Mutating a helical minibinder against a Desulfurococcaceae biotin/lipoyl-binding protein

The target, a biotin/lipoyl-binding protein from a Desulfurococcaceae archaeon, or possibly one domain of it: MPKKYRVSTGLGEDFEFELVEKTRNTVVLRSTKTGRLYRIRVDQPGDDRLVLDINSAKYVVYIDGNNGIYLNFEKIPVTRVSSYSVAVSKVEEEKRVARKPAELPGLVTAPITGRVVEVKVAPGVSVREGDVLVLMESMKMIIEVKSPHSGVVEEVYVDRNKPVNKGEPLLKIKISS

The starting minibinder, 78 residues long: GESPYQRRYRRFLRRLREQARREVAALPPDPFDLVRRVLEALGSFENYPPPPSDAEGLEEAMELMSARLAFARAMLEQ

In silico complex, binder last:
């Protein structure tokens, strides 16, 4: 019998899909209701990056050390189960695989490997070039991470006491003009 | 100003997201499982598709989003 997947949200809508194809990196489903095909292909061109091709739409997923998932370089809010989140953080610290694939306008990254001591800004706060955004500690020294641009803080990816690798995203600024 | 189709779609997405989160929580701890992280990303991506404006658009949007959860299940099964 073909493998089937049923999705129901309890709102009266039920969706059923028949598995048409599965390889290590590809899944094809067919809706039993409409006959439509849904295809995903997942490629991993690097240790910290996935490329998803969903019905010919491409998404780049960047996964930094142990701090976050970014879809097309935008952080996605992920609700963690407390025990899972703790384990992930500890293990990822030891592995330290976070990388920024390319510079993006407004993305502020850790200049060295260390620990976040304080986050001095929040989403929605206006900043100017040179304002201190984050304090870090590395090798017993306090390092100020300063804004490279004037703008508004769009999102913050780190919290106090978080260990971070060099190059790991700390926050994103919507650059003025 | 939200249309009835947009309101129903928003409720559907909330329930689907809750279901995806429960399924992730039920999996064994595996801090290196990138497929688990893809499941969370797919269930949390709220900006896609555009809000539906009619009943056919609503059905198509809900089917597409349900297929995303089914992808995650299929990818995670051995």
């Amino acid at each position: 019998m073909p493998k089937k997947y049923r999705v129901s949200t309890g709102l009266g809508e039920d969706f059923e899909f028949e598995l048409v194809e599965k390889t290590r990196n590809t899944v094809v489903l067919r809706s039993t209701k409409t006959g439509r095909l849904y295809r995903i292909r997942v490629d991993q061109p690097g240790d910290d990056r996935l490329v998803l091709d969903i019905n010919s739409a491409k998404y780049v997923v960047y996964i930094d050390g142990n701090n976050g998932i970014y879809l097309n370089f935008e952080k996605i809010p992920v609700t963690r189960v407390s025990s899972y989140s703790v384990a992930v953080s500890k293990v990822e610290e030891e592995k330290r695989v976070a990388r920024k694939p390319a510079e993006l306008p407004g993305l502020v990254t850790a200049p060295i490997t260390g620990r976040v001591v304080e986050v001095k800004v929040a989403p929605g706060v206006s900043v100017r070039e040179g304002d201190v955004l984050v304090l870090m500690e590395s090798m017993k020294m306090i390092i100020e991470v300063k804004s490279p641009h004037s703008g508004v803080v769009e999102e913050v990816y780190v919290d106090r006491n978080k260990p971070v690798n060099k190059g790991e995203p700390l926050l994103k600024i919507k650059i003025s003009s | 100003g939200e249309s009835p189709y947009q309101r129903r779609y928003r409720r559907f997405l909330r329930r689907l997201r809750e279901q995806a989160r429960r399924e992730v929580a039920a999996l064994p701890p595996d801090p290196f499982d990138l497929v688990r992280r893809v499941l969370e990303a797919l269930g949390s991506f709220e900006n896609y598709p555009p809000p539906p404006s009619d009943a056919e658009g609503l059905e198509e949007a809900m089917e597409l989003m349900s297929a995303r959860l089914a992808f995650a299940r299929a990818m995670l099964e051995q």

The site lies mostly on the target's strands. Binder helix 3 runs across the target's aromatic Tyr5, Phe15, Phe17 and Tyr38, while binder glutamates pair with target Lys3, Lys33 and Arg36. Helix 1 meets the target loop around Thr9, and helix 2 reaches target Leu50 and Leu52. All structures and binding effects here are inferred by computation, not observed. Each mutant of the binder is built on and compared with the incumbent, the best design so far.

The mutant p.Leu42Tyr + p.Ala67Tyr + p.Arg73Trp greatly underperforms the starting design in silico. Leu42 in helix 2 originally grazes target Leu52 and Ile54. In helix 3, Ala67 fits against target Phe17 and Tyr38, and Arg73 lies on target Tyr5 while hydrogen-bonding to the backbone of target Arg6. The mutant cannot be placed reliably on the target. Crowding where a ring replaces the methyl of Ala67 is plausible, though no mutation is isolated.

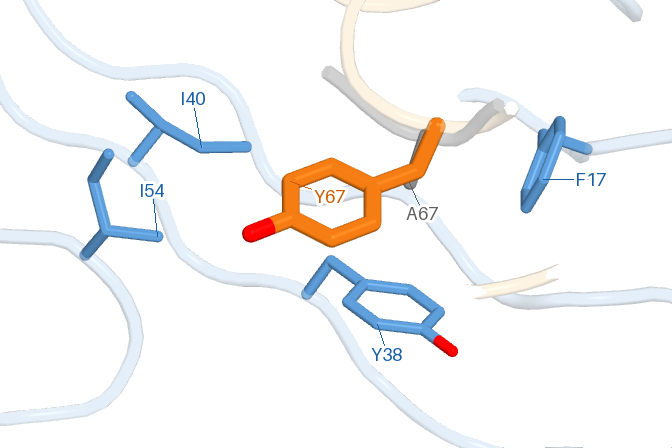
The p.Ala67Tyr site, with the old side chain gray, the new one orange, and target Phe17, Tyr38, Ile40 and Ile54 blue. Here and below, any dashes link polar atoms that lie close in one sampled model; a bond that most other predictions lack is treated as absent in the text.

With p.Arg15Asn + p.Glu60Trp + p.Met62His, computed binding goes down sharply. Arg15 in helix 1 normally hydrogen-bonds to the backbone of target Thr9. In helix 3, Glu60 forms a salt bridge with target Arg36, and Met62 covers target Glu13 and Phe15. No dependable pose emerges, perhaps because asparagine lacks arginine's reach and tryptophan lacks glutamate's charge.

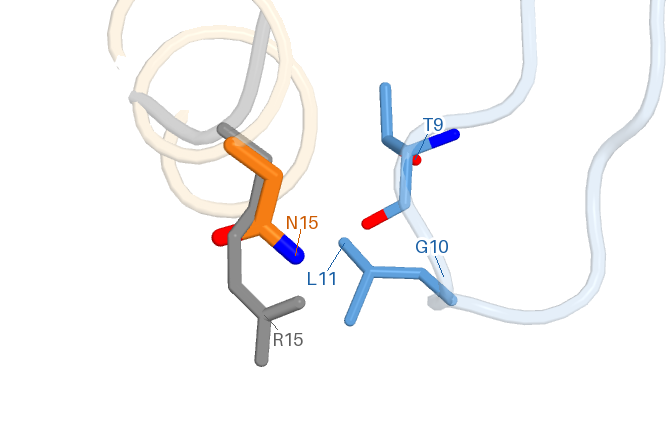
The p.Arg15Asn site beside target Thr9, Gly10 and Leu11.

For p.Leu34Ile + p.Glu63Lys + p.Phe71Tyr, computed binding goes far down. In the incumbent, Leu34 of helix 2 touches target Leu50, and Phe71 of helix 3 meets target Val27 and Ile40. Glu63, also in helix 3, hydrogen-bonds to target Ser31, Thr34 and Tyr38 and pairs with target Arg36. The mutant's placement is uncertain. The charge reversal is a plausible cause, since a pocket lined with hydroxyls and an arginine suits a carboxylate, but it is not tested alone.

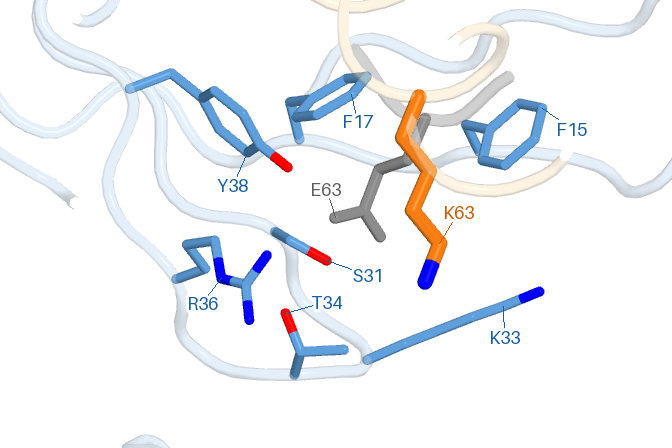
The p.Glu63Lys site among target Phe15, Phe17, Ser31, Thr34, Arg36 and Tyr38.

The combination p.Ser44Asp + p.Glu60Asp + p.Arg73Asn underperforms in silico. Asp60 keeps the salt bridge to target Arg36. However, Asp44 in helix 2 loses serine's hydrogen bond to the backbone of target Pro77, and Asn73 stays on target Tyr5 without bonding to target Arg6. The binder shifts, and its Phe45 leaves target Leu71. The lost backbone bonds may account for the decline.

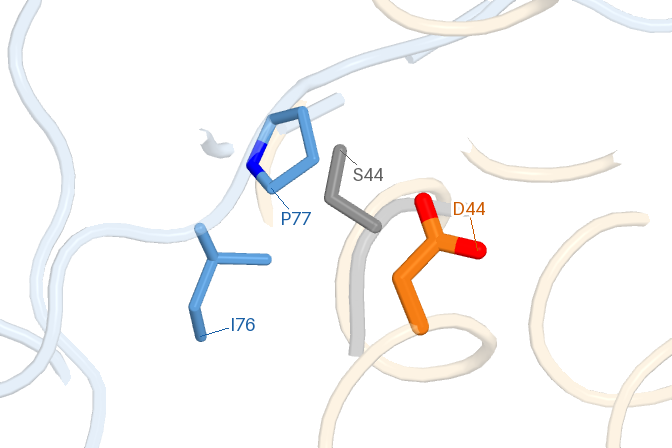
The p.Ser44Asp site near target Ile76 and Pro77.

The mutant p.Glu46Arg + p.Arg68Ile + p.Ala70Ser greatly outperforms the starting design in silico and becomes the incumbent. Arg68 in helix 3 has no stable partner, whereas Ile68 nestles against target Leu52, Ile54 and Phe73. Ser70, in the same helix, keeps alanine's contacts with target Tyr5 and Phe17. Loop position 46, previously free, now skims target Tyr70 and Leu71. The new hydrophobic packing is an attractive explanation, but the mutations are not separated here.

The binder also resettles. Its Gln19 gains a hydrogen bond to the backbone of target Ser8, its Leu34 moves from target Leu50 to Asp43 and Gln44, and its Arg11 and Leu16 release target Leu11 and Thr9.

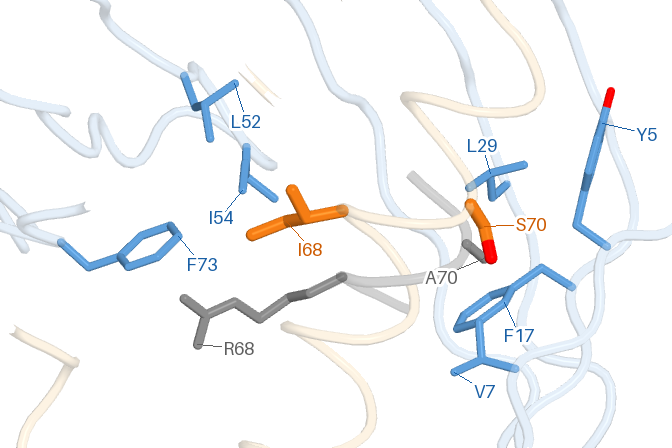
The p.Ala70Ser and p.Arg68Ile sites with target Tyr5, Phe17, Leu52, Ile54 and Phe73.

Against this incumbent, p.Leu42Phe + p.Pro49Asn + p.Leu64Phe underperforms in silico. Phe42 reaches target Phe73, but loop position 49 gives up its own contact with that ring. Phe64 in helix 3 meets target Tyr38, Ile54 and Tyr59 just as leucine does. In helix 2, Arg37 gains a hydrogen bond to the backbone of target Gly46, while binder Leu34 and Val38 lose contacts along the target stretch from Val42 to Gln44. The losses seem to outweigh the gains.

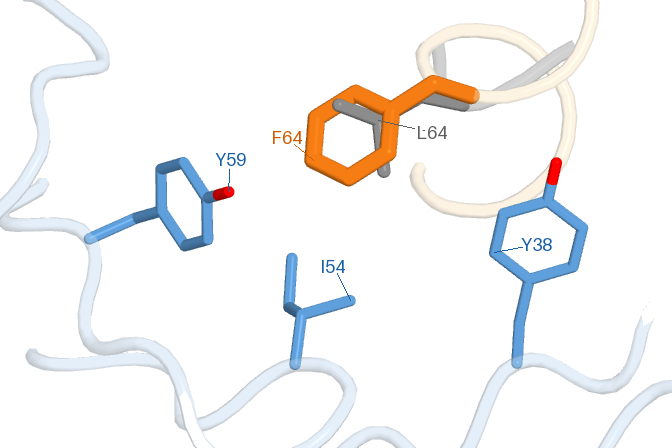
The p.Leu64Phe site with target Tyr38, Ile54 and Tyr59.

The single mutation p.Leu69Met sends computed binding steeply down. Either side chain at this helix 3 position touches target Val7, but with methionine the binder moves, and its Leu34 and Val38 again lose contacts along target Val42 to Gln44. Branched leucine may seat the helix in a way that the longer, more flexible methionine does not.

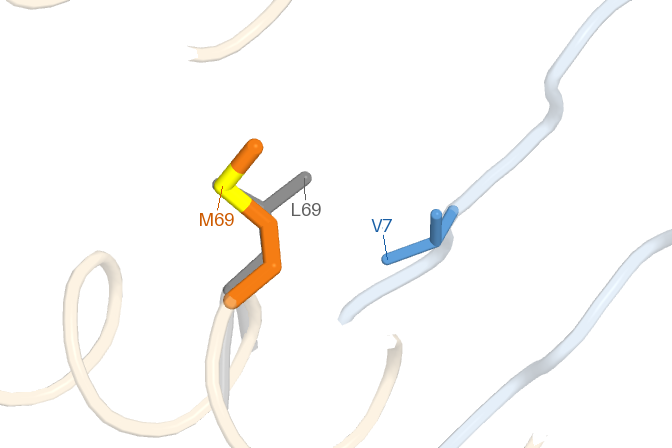
The p.Leu69Met site beside target Val7.

For p.Arg46Ile + p.Glu59Met + p.Met62Leu, computed binding goes down by a wide margin. In helix 3, Met59 touches target Phe15 and Lys33 but cannot reproduce glutamate's salt bridge to the lysine, and Leu62 keeps target Phe15 while losing target Glu13. Ile46 has no lasting contact. Binder Ala41 gains target Ile69, but binder Gln19, Leu34 and Val38 each lose a partner. The missing charge pair probably contributes.

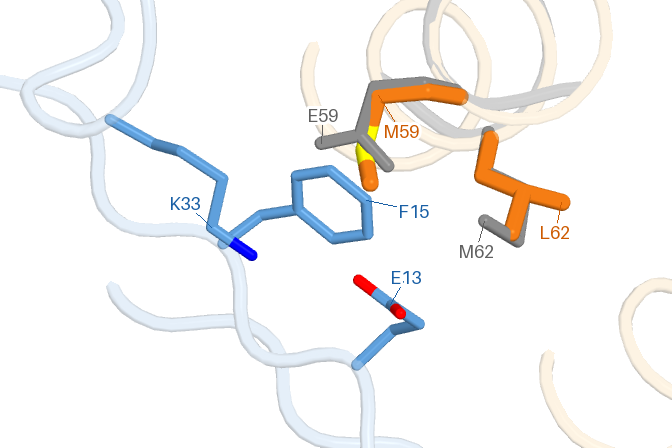
The p.Glu59Met and p.Met62Leu sites with target Glu13, Phe15 and Lys33.

The loop mutation p.Tyr48Arg underperforms in silico. Tyrosine brushes target Phe73, arginine instead brushes target Leu71, and binder Leu34 loses target Asp43. Such marginal changes do not clearly explain the result.

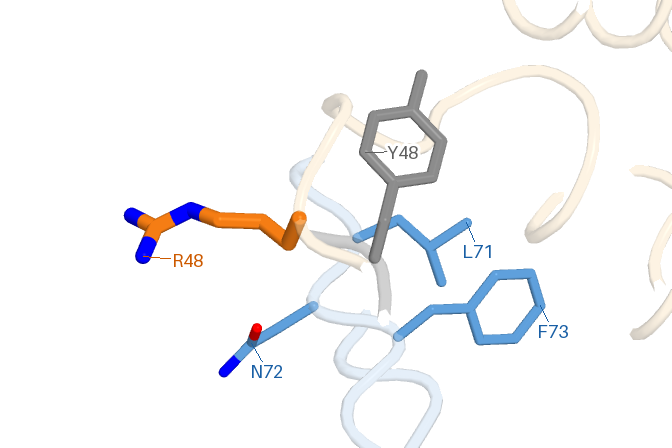
The p.Tyr48Arg site near target Leu71, Asn72 and Phe73.

The mutant p.Phe12Lys + p.Phe45Ala + p.Glu77Phe underperforms severely in silico and cannot be positioned with confidence. Phe12 in helix 1 ordinarily meets target Thr9, Glu13 and Phe15, and loop residue Phe45 rests on target Leu71. Glu77, just past helix 3, pairs with target Lys3 and hydrogen-bonds to target Tyr5. Losing the ring at 12 or the acid at 77 could be responsible.

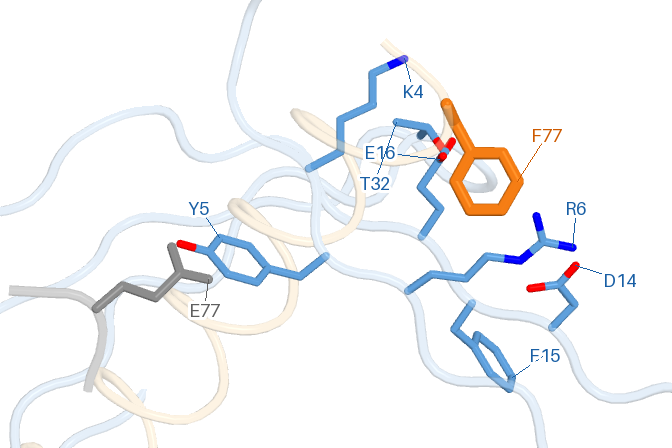
The p.Glu77Phe site with target Lys4, Tyr5, Arg6 and Phe15.

With p.Phe45Ile, computed binding goes up, and this mutant becomes the incumbent. Ile45 gives up phenylalanine's contact with target Leu71 and finds no persistent replacement. Binder Glu63 also stops packing against target Ser31, though their hydrogen bond remains. The contacts do not explain the gain.

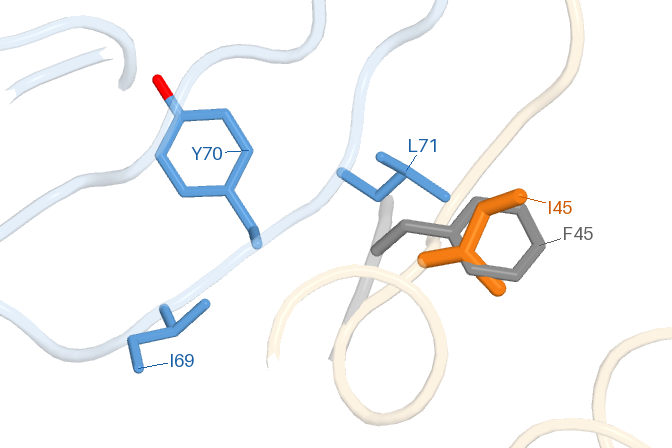
The p.Phe45Ile site near target Ile69, Tyr70 and Leu71.

The mutation p.Asp33Arg greatly underperforms the new incumbent in silico. Neither side chain, in the loop before helix 2, holds a target contact, and the only apparent loss is between binder Met75 and target Asn25. So large a drop is left unexplained.

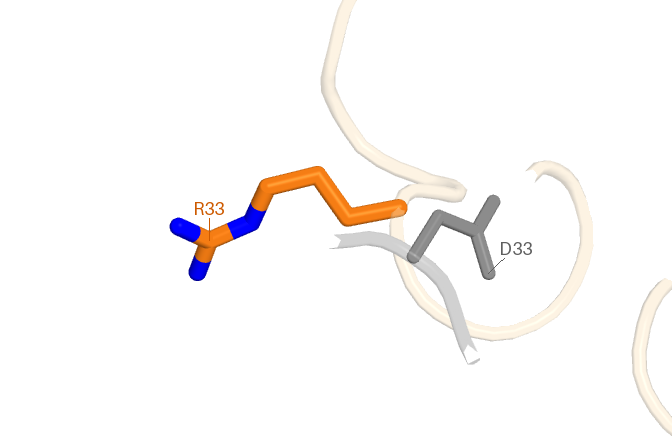
The p.Asp33Arg site, with no target residue near enough to draw.

With p.Asp33Arg + p.Arg37Leu + p.Glu77Asp, computed binding goes down heavily. Arg33 remains unengaged, Leu37 loses arginine's contact with target Leu50, and Asp77 lacks glutamate's links to target Lys3, Tyr5 and Lys22 as the binder shifts. Since p.Asp33Arg alone is very costly, the other mutations need not be at fault.

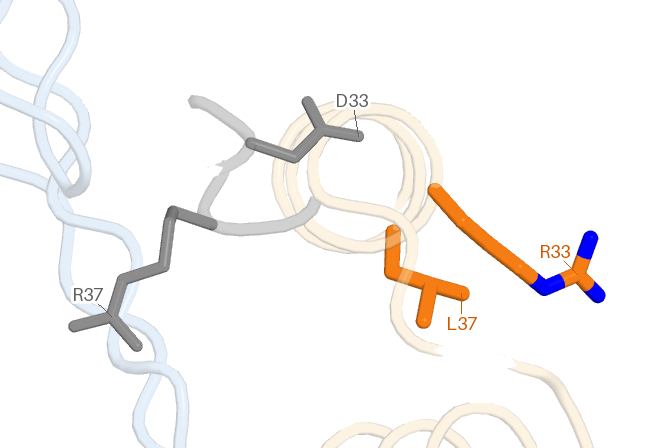
The p.Arg37Leu and p.Asp33Arg sites, with no target residue near enough to draw.

The combination p.Tyr48Phe + p.Glu63Gln + p.Glu77Tyr underperforms badly in silico. Phe48 settles on target Leu71, but the pose changes, Gln63 retains only target Phe15, and Tyr77 merely grazes target Lys3 and Tyr5. Glutamine matches glutamate in size, so the vanished polar network at 63 suggests that charge matters there, although the acid at 77 is lost too.

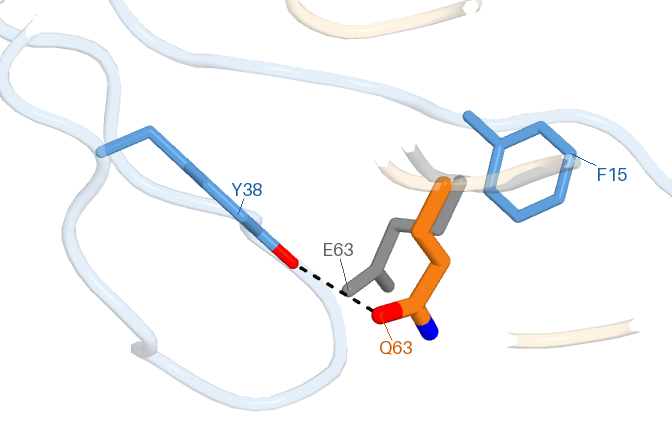
The p.Glu63Gln site with target Phe15 and Tyr38.

On its own, p.Glu77Asp leaves computed binding about level, and the incumbent stays. Aspartate keeps the salt bridge to target Lys3 and the hydrogen bond to target Tyr5, and its backbone still bonds to target Lys22, although binder Pro49 loses target Phe73. The earlier detachment of Asp77 therefore probably reflects its companion mutations.

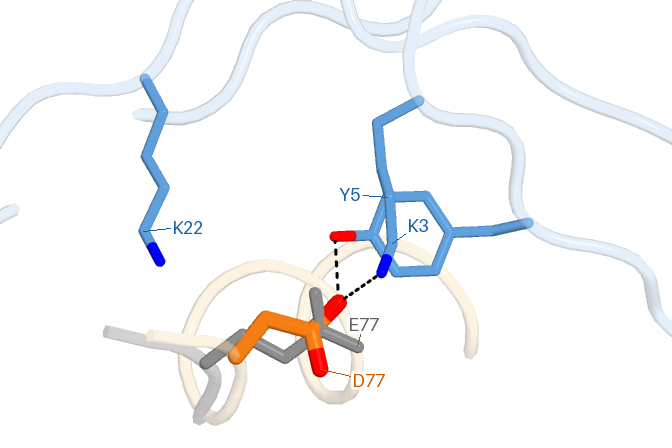
The p.Glu77Asp site with target Lys3, Tyr5 and Lys22.

For p.Ser70Ala + p.Arg73Ser + p.Glu77Pro, computed binding goes down. Ala70 keeps target Phe17 but leaves target Tyr5, Ser73 touches that tyrosine without bonding to the backbone of target Arg6, and binder Pro77 disengages. Together these changes probably loosen the binder's modelled grip around target Tyr5.

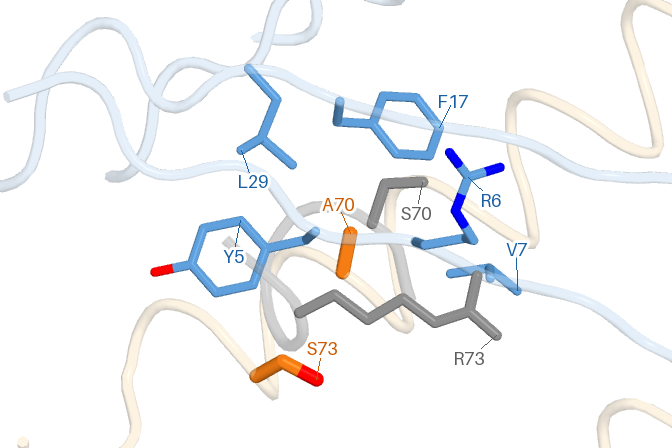
The p.Ser70Ala and p.Arg73Ser sites with target Tyr5, Arg6 and Phe17.

The mutant p.Ser70Val + p.Phe71Leu + p.Glu77Pro greatly underperforms in silico. Val70 adds a contact with target Leu29, while binder Leu71 keeps target Val27, Ile40 and Val42 but loses target Arg41. Binder Pro77 again disengages, although the backbone of binder Leu76 picks up target Lys22. Because the other p.Glu77Pro mutant falls less, the changes at 70 or 71 may add to the cost.

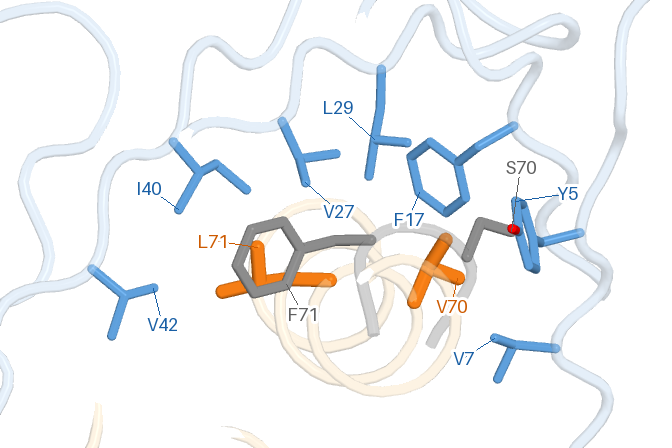
The p.Phe71Leu and p.Ser70Val sites with target Tyr5, Phe17, Val27, Leu29, Ile40 and Val42.

The best design overall carries p.Phe45Ile + p.Glu46Arg + p.Arg68Ile + p.Ala70Ser. It far outperforms the start in silico, and its interface is predicted with confidence.

Its sequence: GESPYQRRYRRFLRRLREQARREVAALPPDPFDLVRRVLEALGSIRNYPPPPSDAEGLEEAMELMSAILSFARAMLEQ

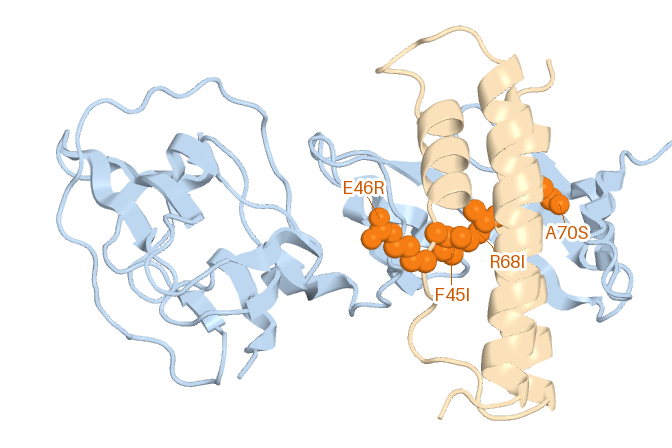
The final complex, with the target pale blue, the binder pale orange, and side chains that differ from the start as orange spheres.

The predictions favor an interface carried by binder helix 3. Its small Ser66, Ala67 and Ser70 lie against the target's aromatic rings, flanked by its hydrophobic Ile68 on target Leu52, Ile54 and Phe73, its Leu69 on target Val7, and its Phe71 on target Val27 and Ile40. Acids suit the polar edges: Glu59 for target Lys33, Glu63 for target Arg36 and the nearby hydroxyls, and either glutamate or aspartate at 77 for target Lys3. Binder Arg15, Gln19 and Arg73 supply hydrogen bonds to the target backbone.

Predictions for single mutations in the binder favor isoleucine over phenylalanine at 45 and argue against methionine at 69 and arginine at 33 or 48. Less certainly, because the evidence comes from combined mutations, the predictions also disfavor bulk at 67, shorter side chains at 15 or 73, and loss of the negative charge at 59, 63 or 77.